Scientist: The target is a HEPN AbiU2-like domain-containing protein from Weeksellaceae: MDRLIEIYKSLSFLFTQIKLTILCIEECIKNHSELSKIEFDENFYNEPGFSMASRAILSNHCLIQFKSFLDEYKNFNESNFDKKYAESIRKVRNINQYGIKRISKWKDLEKFRNDILAHNFRANKKSFFNNPNNEVYEYLIPDSLNEKKVCLMIMQKICLNIMNEFPEVITHSNVIYYNIGMNLKINFDSKLDLEEEIRLINENM

The starting design is a 79-residue minibinder: MERDLEKLEAVKRFIENAYRKHGYEVEVEIEPDEENGGYKHVVTVYDEDGEEIAYAELPQSYAFNMFFPFGDDPDQLLN

Computed backbone of the complex, before any changes:
């Protein structure tokens, strides 16, 4: 039971973070006109521009989060648990199969995460920055806001279907989703002098 | 406010049904949440002998974030 509660906590946390990312994307879209007026630097040509750059960054982050959710869901598998849970886990996985199949139509989600986001623009042991033949790299991914919302609704249903079969995850899940940061110790300099650090870099590099 | 209470009631019923489906006796109360604001679900689960076997307090933010991902109403989010 402890392993199942751990997996559920992970899935439900990822769902919450994905929801937040999608809400941020939606706000960027709603405020496109105002965000298009923001420039990064007067002496630098802004391409793709603040509004589109912000949306691209958030959209790519959302795709990483989608893959993280799907990876964690793989751990919700009868082979990882006591035999007494096997039938119940199979039941939930069968109910969730429509949703998993629906997301799986985005067949390049893992490839995109790996090639673009994790491997510094490298695919098939090649760099995108050394592309003399102008090769086109195509990715079938859930790029639109509405498709991201569909994926989120599927992830919600996955979480609800786990709760419905294993209600213990409801009462044994500590309520920490809104403040996981309090359990992290992050070492930081309480005061940073940016100009001094830049000076040191310029002197030593 | 009335919309928030309808949401809280829907979450209460989901939790009740999930436990009762598995033969548990469950008690879910909606109470003011002085620590986090708004309301919370106080969940107590009993075995067949009436012994408490589980207890949790679920803040409103959990209920709304998990059960109503796109604001006040699921229908509101489909555009």
């Amino acid at each position: 039971m402890d392993r199942l509660i751990e997996i559920y906590k992970s899935l439900s946390f990822l769902f919450t973070q994905i929801k937040l990312t999608i809400l941020c994307i939606e706000e960027c879209i709603k405020n496109h006109s105002e965000l298009s007026k923001i420039e990064f630097d007067e002496n630098f040509y802004n391409e793709p521009g603040f509004s589109m750059a912000s949306r691209a960054i958030l959209s790519n982050h959302c795709l990483i989060q989608f893959k993280s959710f799907l990876d964690e869901y793989k751990n919700f598998n009868e082979s990882n648990f006591d035999k007494k849970y096997a039938e119940s886990i199979r039941k939930v996985r069968n109910i969730n199969q429509y949703g998993i199949k629906r997301i799986s139509k985005w067949k390049d989600l893992e490839k995109f995460r790996n090639d673009i986001l994790a491997h510094n623009f490298r695919a098939n042991k090649k760099s995108f920055f050394n592309n003399p033949n102008n090769e086109v790299y195509e990715y079938l991914i859930p790029d639109s806001l509405n498709e991201k919302k569909v994926c989120l609704m599927i992830m919600q249903k996955i979480c609800l279907n786990i709760m419905n079969e294993f209600p213990e995850v409801i009462t044994h899940s500590n309520v920490i989703y809104y403040n996981i940061g309090m359990n992290l110790k992050i070492n930081f300099d309480s005061k940073l002098d940016l100009e001094e650090e830049i000076r040191l870099i310029n002197e030593n590099m | 406010m009335e919309r928030d209470l309808e949401k809280l009631e829907a979450v209460k019923r989901f939790i009740e049904n999930a436990y009762r489906k598995h033969g548990y006796e469950v008690e879910v109360e909606i109470e003011p949440d002085e620590e986090n604001g708004g309301y919370k679900h106080v969940v107590t689960v009993y075995d067949e002998d009436g012994e408490e076997i589980a207890y949790a307090e679920l803040p409103q933010s959990y209920a709304f974030n998990m059960f109503f991902p796109f604001g006040d109403d699921p229908d509101q989010l489909l555009n």

Where do they meet?

Colleague: On a mostly helical surface. The binder's first helix sets Phe14, Ile15 and Tyr19 against the target's Leu160, Met163, Pro167, Ile170 and Thr171. Its second helix and the following loop spread Met66, Phe67, Pro69 and Phe70 across target residues including Phe15, Met153 and Leu160. Every structure and binding effect here comes from computation, not experiment.

Scientist: The starting design is our incumbent. If it carried tyrosine in place of Met66, would binding get stronger?

Colleague: No, it is predicted to weaken. Tyrosine keeps methionine's contacts with the target's Ser12, Phe15 and Met163, reaches Cys159 and adds a hydrogen bond to Tyr8. Those gains don't explain the loss, though a flexible side chain may fit here more comfortably than a rigid ring.

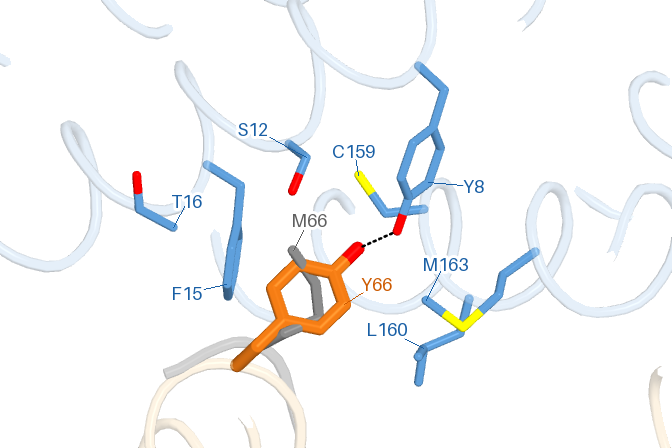
Tyrosine (orange) in place of Met66 (gray), with target residues including Tyr8, Ser12, Phe15 and Met163 in blue. The close-ups each come from a single predicted structure, whose polar contacts are dashed; a bond that most other predictions lack is treated as absent in the text.

Scientist: Does it bind better with serine in place of Phe67?

Colleague: No, far worse in the prediction. Phenylalanine lies against the target's Leu160 and Met163 while its backbone hydrogen-bonds to Gln156. With serine, the binder cannot be placed reliably. A small polar group probably leaves that hydrophobic patch uncovered.

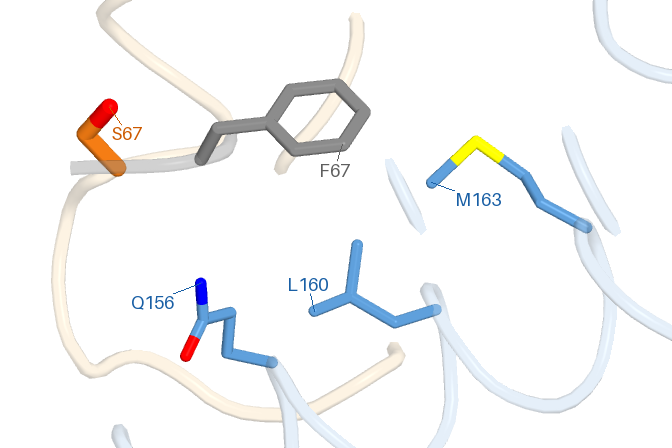
Serine in place of Phe67, overlaid on the earlier pose beside target Gln156, Leu160 and Met163.

Scientist: How would you sort lysine in place of Leu78: stronger binder, weaker binder or no change?

Colleague: Stronger, as modelled, so this becomes the incumbent. Neither residue holds a steady contact with the target. However, the binder's neighbouring Asn79 gains a hydrogen bond to target Asn164, while binder Lys21 loses both a salt bridge to target Glu165 and an unfavourable approach to target Lys91. The benefit may be indirect.

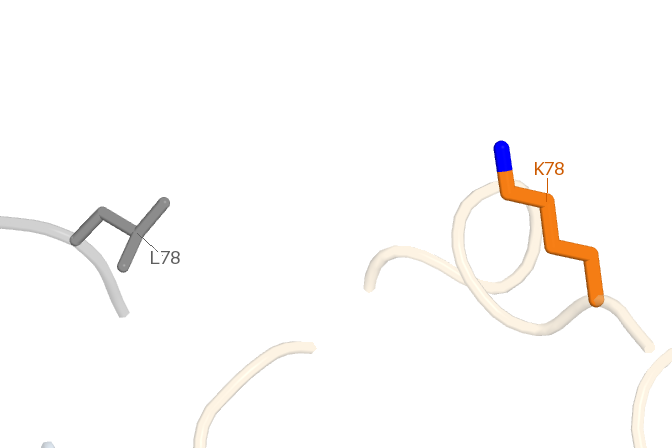
Lysine in place of Leu78, with the old binder overlaid on the new pose and no target residue nearby.

Scientist: Would aspartate in place of Glu29, together with glutamine in place of Asn65, strengthen binding?

Colleague: No, predicted binding weakens. Position 29 has no lasting target contact either way. Asn65 hydrogen-bonds to the target's Thr16 and Lys19, whereas the longer glutamine only grazes Phe15 and Lys19. The shorter amide may fit better, but this round cannot separate the edits.

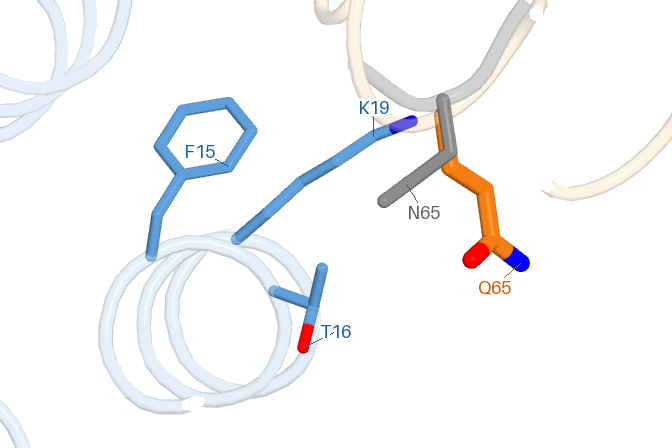
Glutamine in place of Asn65, near target Phe15, Thr16 and Lys19.

Scientist: Is binding better with tyrosine in place of Phe70 and glutamate in place of Asp75?

Colleague: Yes, it is computed to be better, and both carry forward. Either ring rests on the target's Lys149, Leu152 and Met153, and neither acid engages the target steadily. Elsewhere, binder Tyr24 gains contact with target Pro167, and binder Asn65 loses its bond to target Thr16. Neither edit can take the credit alone.

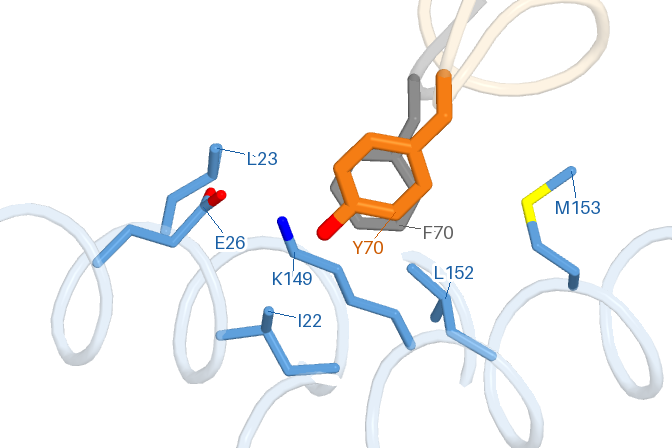
Tyrosine in place of Phe70, with target residues including Lys149, Leu152 and Met153.

Scientist: Stronger, weaker or unchanged with serine in place of Asp73 and isoleucine in place of Gln76?

Colleague: Weaker, by prediction. Serine brushes target Gln156, where aspartate has no steady partner. Position 76 trades a faint contact with target Lys157 for faint ones with Gln156 and Leu160. Binder Asn79 also loses its hydrogen bond to target Asn164, so the loop may be shifting.

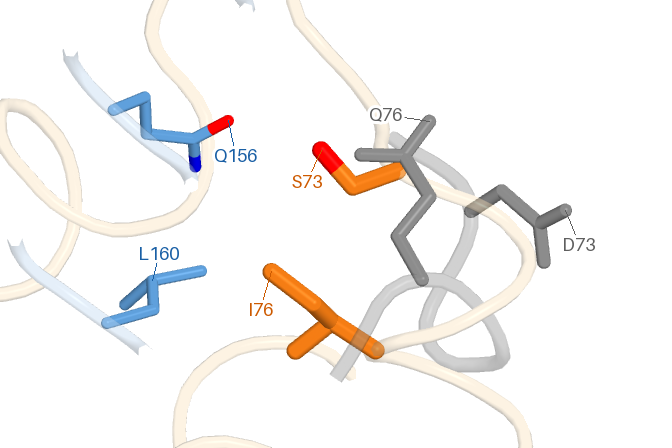
Serine in place of Asp73 and isoleucine in place of Gln76, near target Gln156 and Leu160.

Scientist: If the incumbent carried valine in place of Ala54 and phenylalanine in place of Tyr70, would it bind more strongly?

Colleague: No, binding is expected to weaken. Valine touches target Thr171 as alanine does, and phenylalanine keeps the ring's partners while adding target Ile22 and Leu23. Meanwhile, binder Tyr24 loses its hold on target Pro167 and Glu168. The contacts don't single out either edit.

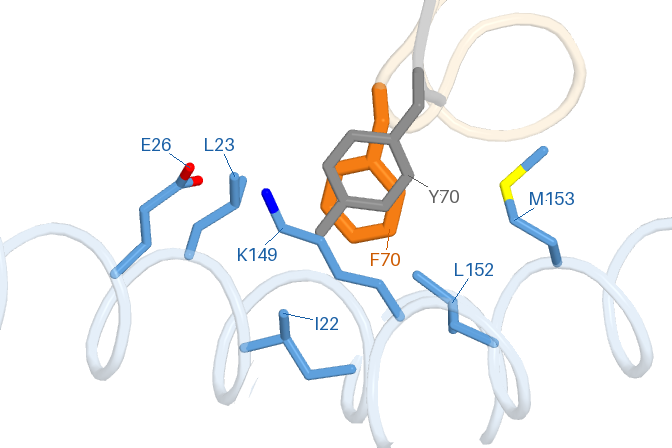
Phenylalanine in place of Tyr70, with target residues including Ile22, Leu23, Lys149 and Met153.

Scientist: Does glycine in place of Ala18 give better binding?

Colleague: No, the prediction is far worse. Alanine only skims the target's Met163, Asn164 and Pro167, and glycine still skims the latter two. That is little change for so large an effect. Glycine favours helices much less than alanine does, so it may destabilize the binder's first helix.

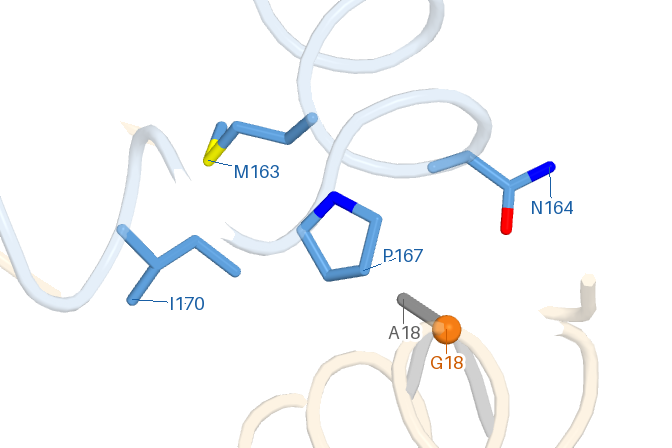
Glycine in place of Ala18, facing target Met163, Asn164, Pro167 and Ile170.

Scientist: Which bin takes lysine in place of Arg3: stronger, weaker or no change?

Colleague: Essentially no change in predicted binding, and the incumbent stays. This swap near the start of the first helix keeps the positive charge, and neither side chain settles against the target.

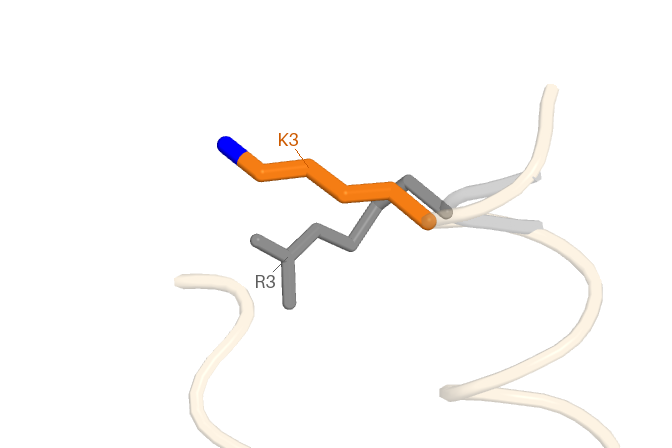
Lysine in place of Arg3, with no target residue close enough to draw.

Scientist: Would isoleucine in place of Gln76, by itself, make binding stronger?

Colleague: No, it is predicted to become much weaker. Glutamine's light touch on target Lys157 disappears, and binder Tyr24 comes away from target Pro167 and Glu168. These changes hardly account for the size of the drop. Perhaps a branched hydrophobic residue disturbs the shape of this polar loop.

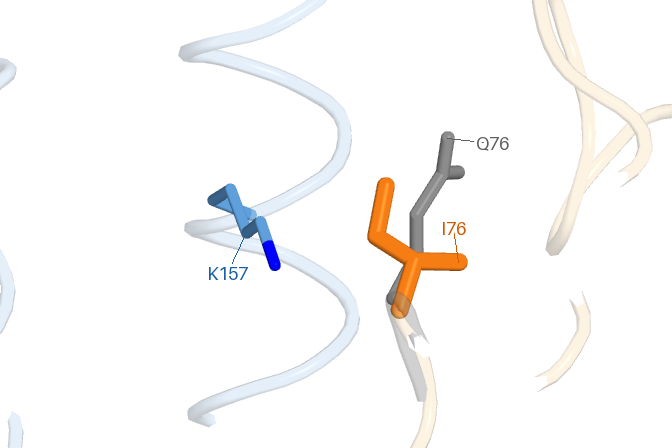
Isoleucine in place of Gln76, near target Lys157.

Scientist: Does the incumbent bind better with both phenylalanine in place of Tyr70 and isoleucine in place of Gln76?

Colleague: No, worse as modelled. The ring retains the target's Lys149, Leu152 and Met153, while position 76 moves from grazing target Lys157 to grazing Gln156 and Leu160. The drop is smaller than with isoleucine alone, so this round offers no evidence that tyrosine's hydroxyl is needed.

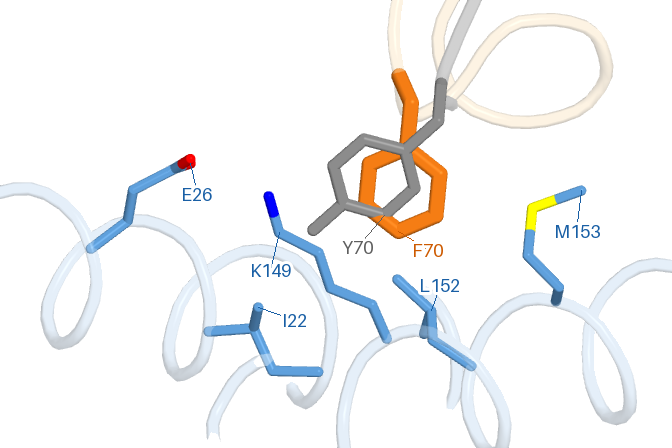
Phenylalanine in place of Tyr70, beside target Ile22, Glu26, Lys149, Leu152 and Met153.

Scientist: Sort glutamine in place of Phe67: stronger, weaker or no change?

Colleague: A far weaker predicted binder. The ring that covers target Leu160 and Met163 is gone, and no trustworthy bound arrangement emerges. Glutamine is longer than serine yet also fares badly, suggesting that this patch needs a substantial nonpolar surface.

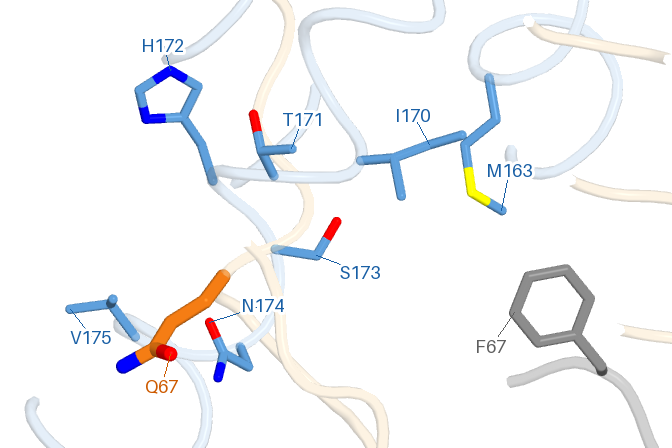
Glutamine in place of Phe67, overlaid on the earlier pose with target residues including Met163, Ile170 and Thr171.

Scientist: With glutamate in place of Tyr70, would binding strengthen?

Colleague: No, computed binding weakens. Glutamate forms a salt bridge with target Lys149 and still meets Met153, but loses Leu152. Binder Asn79 also loses its hydrogen bond to target Asn164. The new charge pair apparently cannot replace a ring on this largely hydrophobic surface.

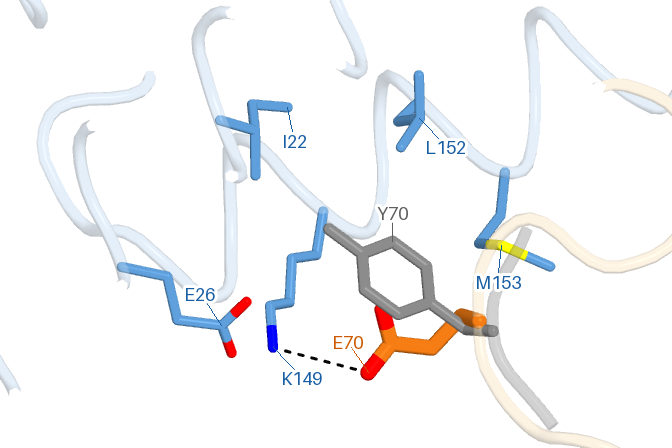
Glutamate in place of Tyr70, with target residues including Lys149, Leu152 and Met153.

Scientist: Is it a better binder with asparagine in place of Glu51 and isoleucine in place of Gln76?

Colleague: No, it is predicted to be far worse. Loop position 51 has no stable target partner before or after, and position 76 again loses its slight contact with target Lys157. The result resembles isoleucine alone, so that edit may be enough to explain it.

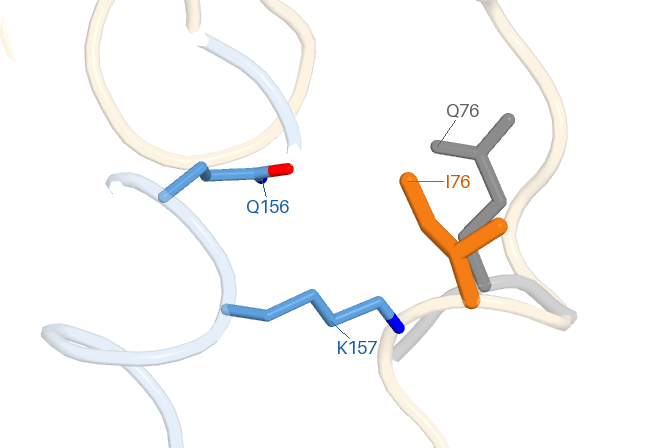
Isoleucine in place of Gln76, near target Gln156 and Lys157.

Scientist: Where does threonine in place of Tyr62 fall: stronger, weaker or unchanged?

Colleague: Weaker, in the prediction. In the second helix, threonine keeps tyrosine's contact with target Tyr177 and adds a hydrogen bond to Tyr178, so the local contacts don't explain it. Its smaller surface or poorer fit to a helix might.

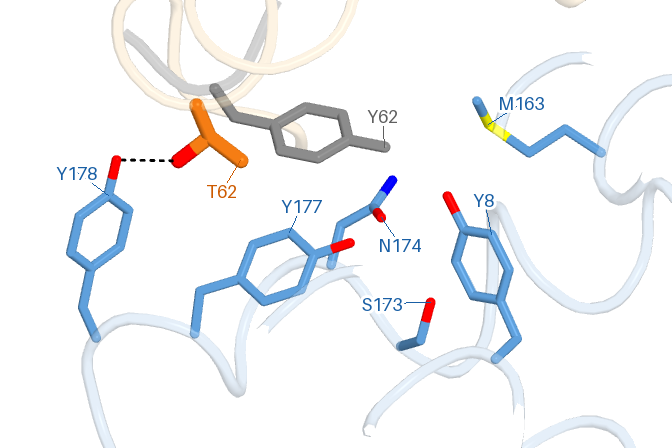
Threonine in place of Tyr62, with target residues including Tyr8, Tyr177 and Tyr178.

Scientist: If the binder carried phenylalanine in place of Val43, would binding get stronger?

Colleague: Yes, it is predicted to strengthen, and the edit is kept. Both side chains reach from the second strand to target Thr171, but the larger ring may fill the space better. Binder Ala18 now nestles against target Asn164 and Pro167, and binder Asn65 regains its bond to target Thr16. Binder Tyr19 and Tyr24 lose some packing, which cautions against blaming such losses for earlier setbacks.

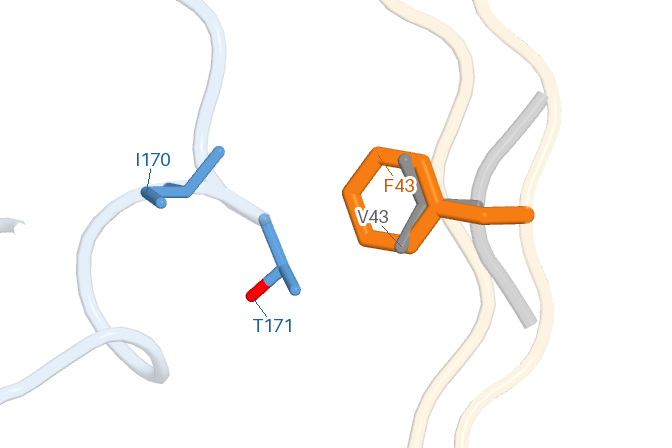
Phenylalanine in place of Val43, with the old binder overlaid on the new pose beside target Ile170 and Thr171.

Scientist: Which design is best overall?

Colleague: This incumbent, which adds Phe43, Tyr70, Glu75 and Lys78 to the starting design. It is predicted to bind far better than the start, with a confidently modelled interface. Its sequence is: MERDLEKLEAVKRFIENAYRKHGYEVEVEIEPDEENGGYKHVFTVYDEDGEEIAYAELPQSYAFNMFFPYGDDPEQLKN

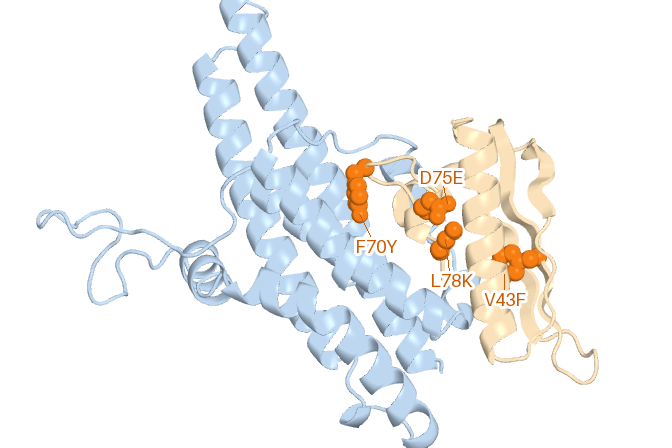
The whole final complex, with the target pale blue, the binder pale orange and side chains that differ from the start as orange spheres.

Scientist: So what does this target want from a binder?

Colleague: The predictions favor hydrophobic coverage edged with hydrogen bonds. Above all, binder Phe67 supplies a large nonpolar group over target Leu160 and Met163, alongside binder Phe14. They also favor flexible methionine at 66 against target Phe15, an aromatic ring at 70 near target Met153, and phenylalanine at 43 against target Thr171. The binder's Asn65 and Asn79 provide hydrogen bonds, though neither is tested alone.

Residues with little direct contact matter too: the predictions prefer alanine to glycine at 18, tyrosine to threonine at 62, and glutamine to isoleucine at 76. They argue against polar replacements at 67, tyrosine at 66 and glutamate at 70, even where the replacement offers a new hydrogen bond or salt bridge.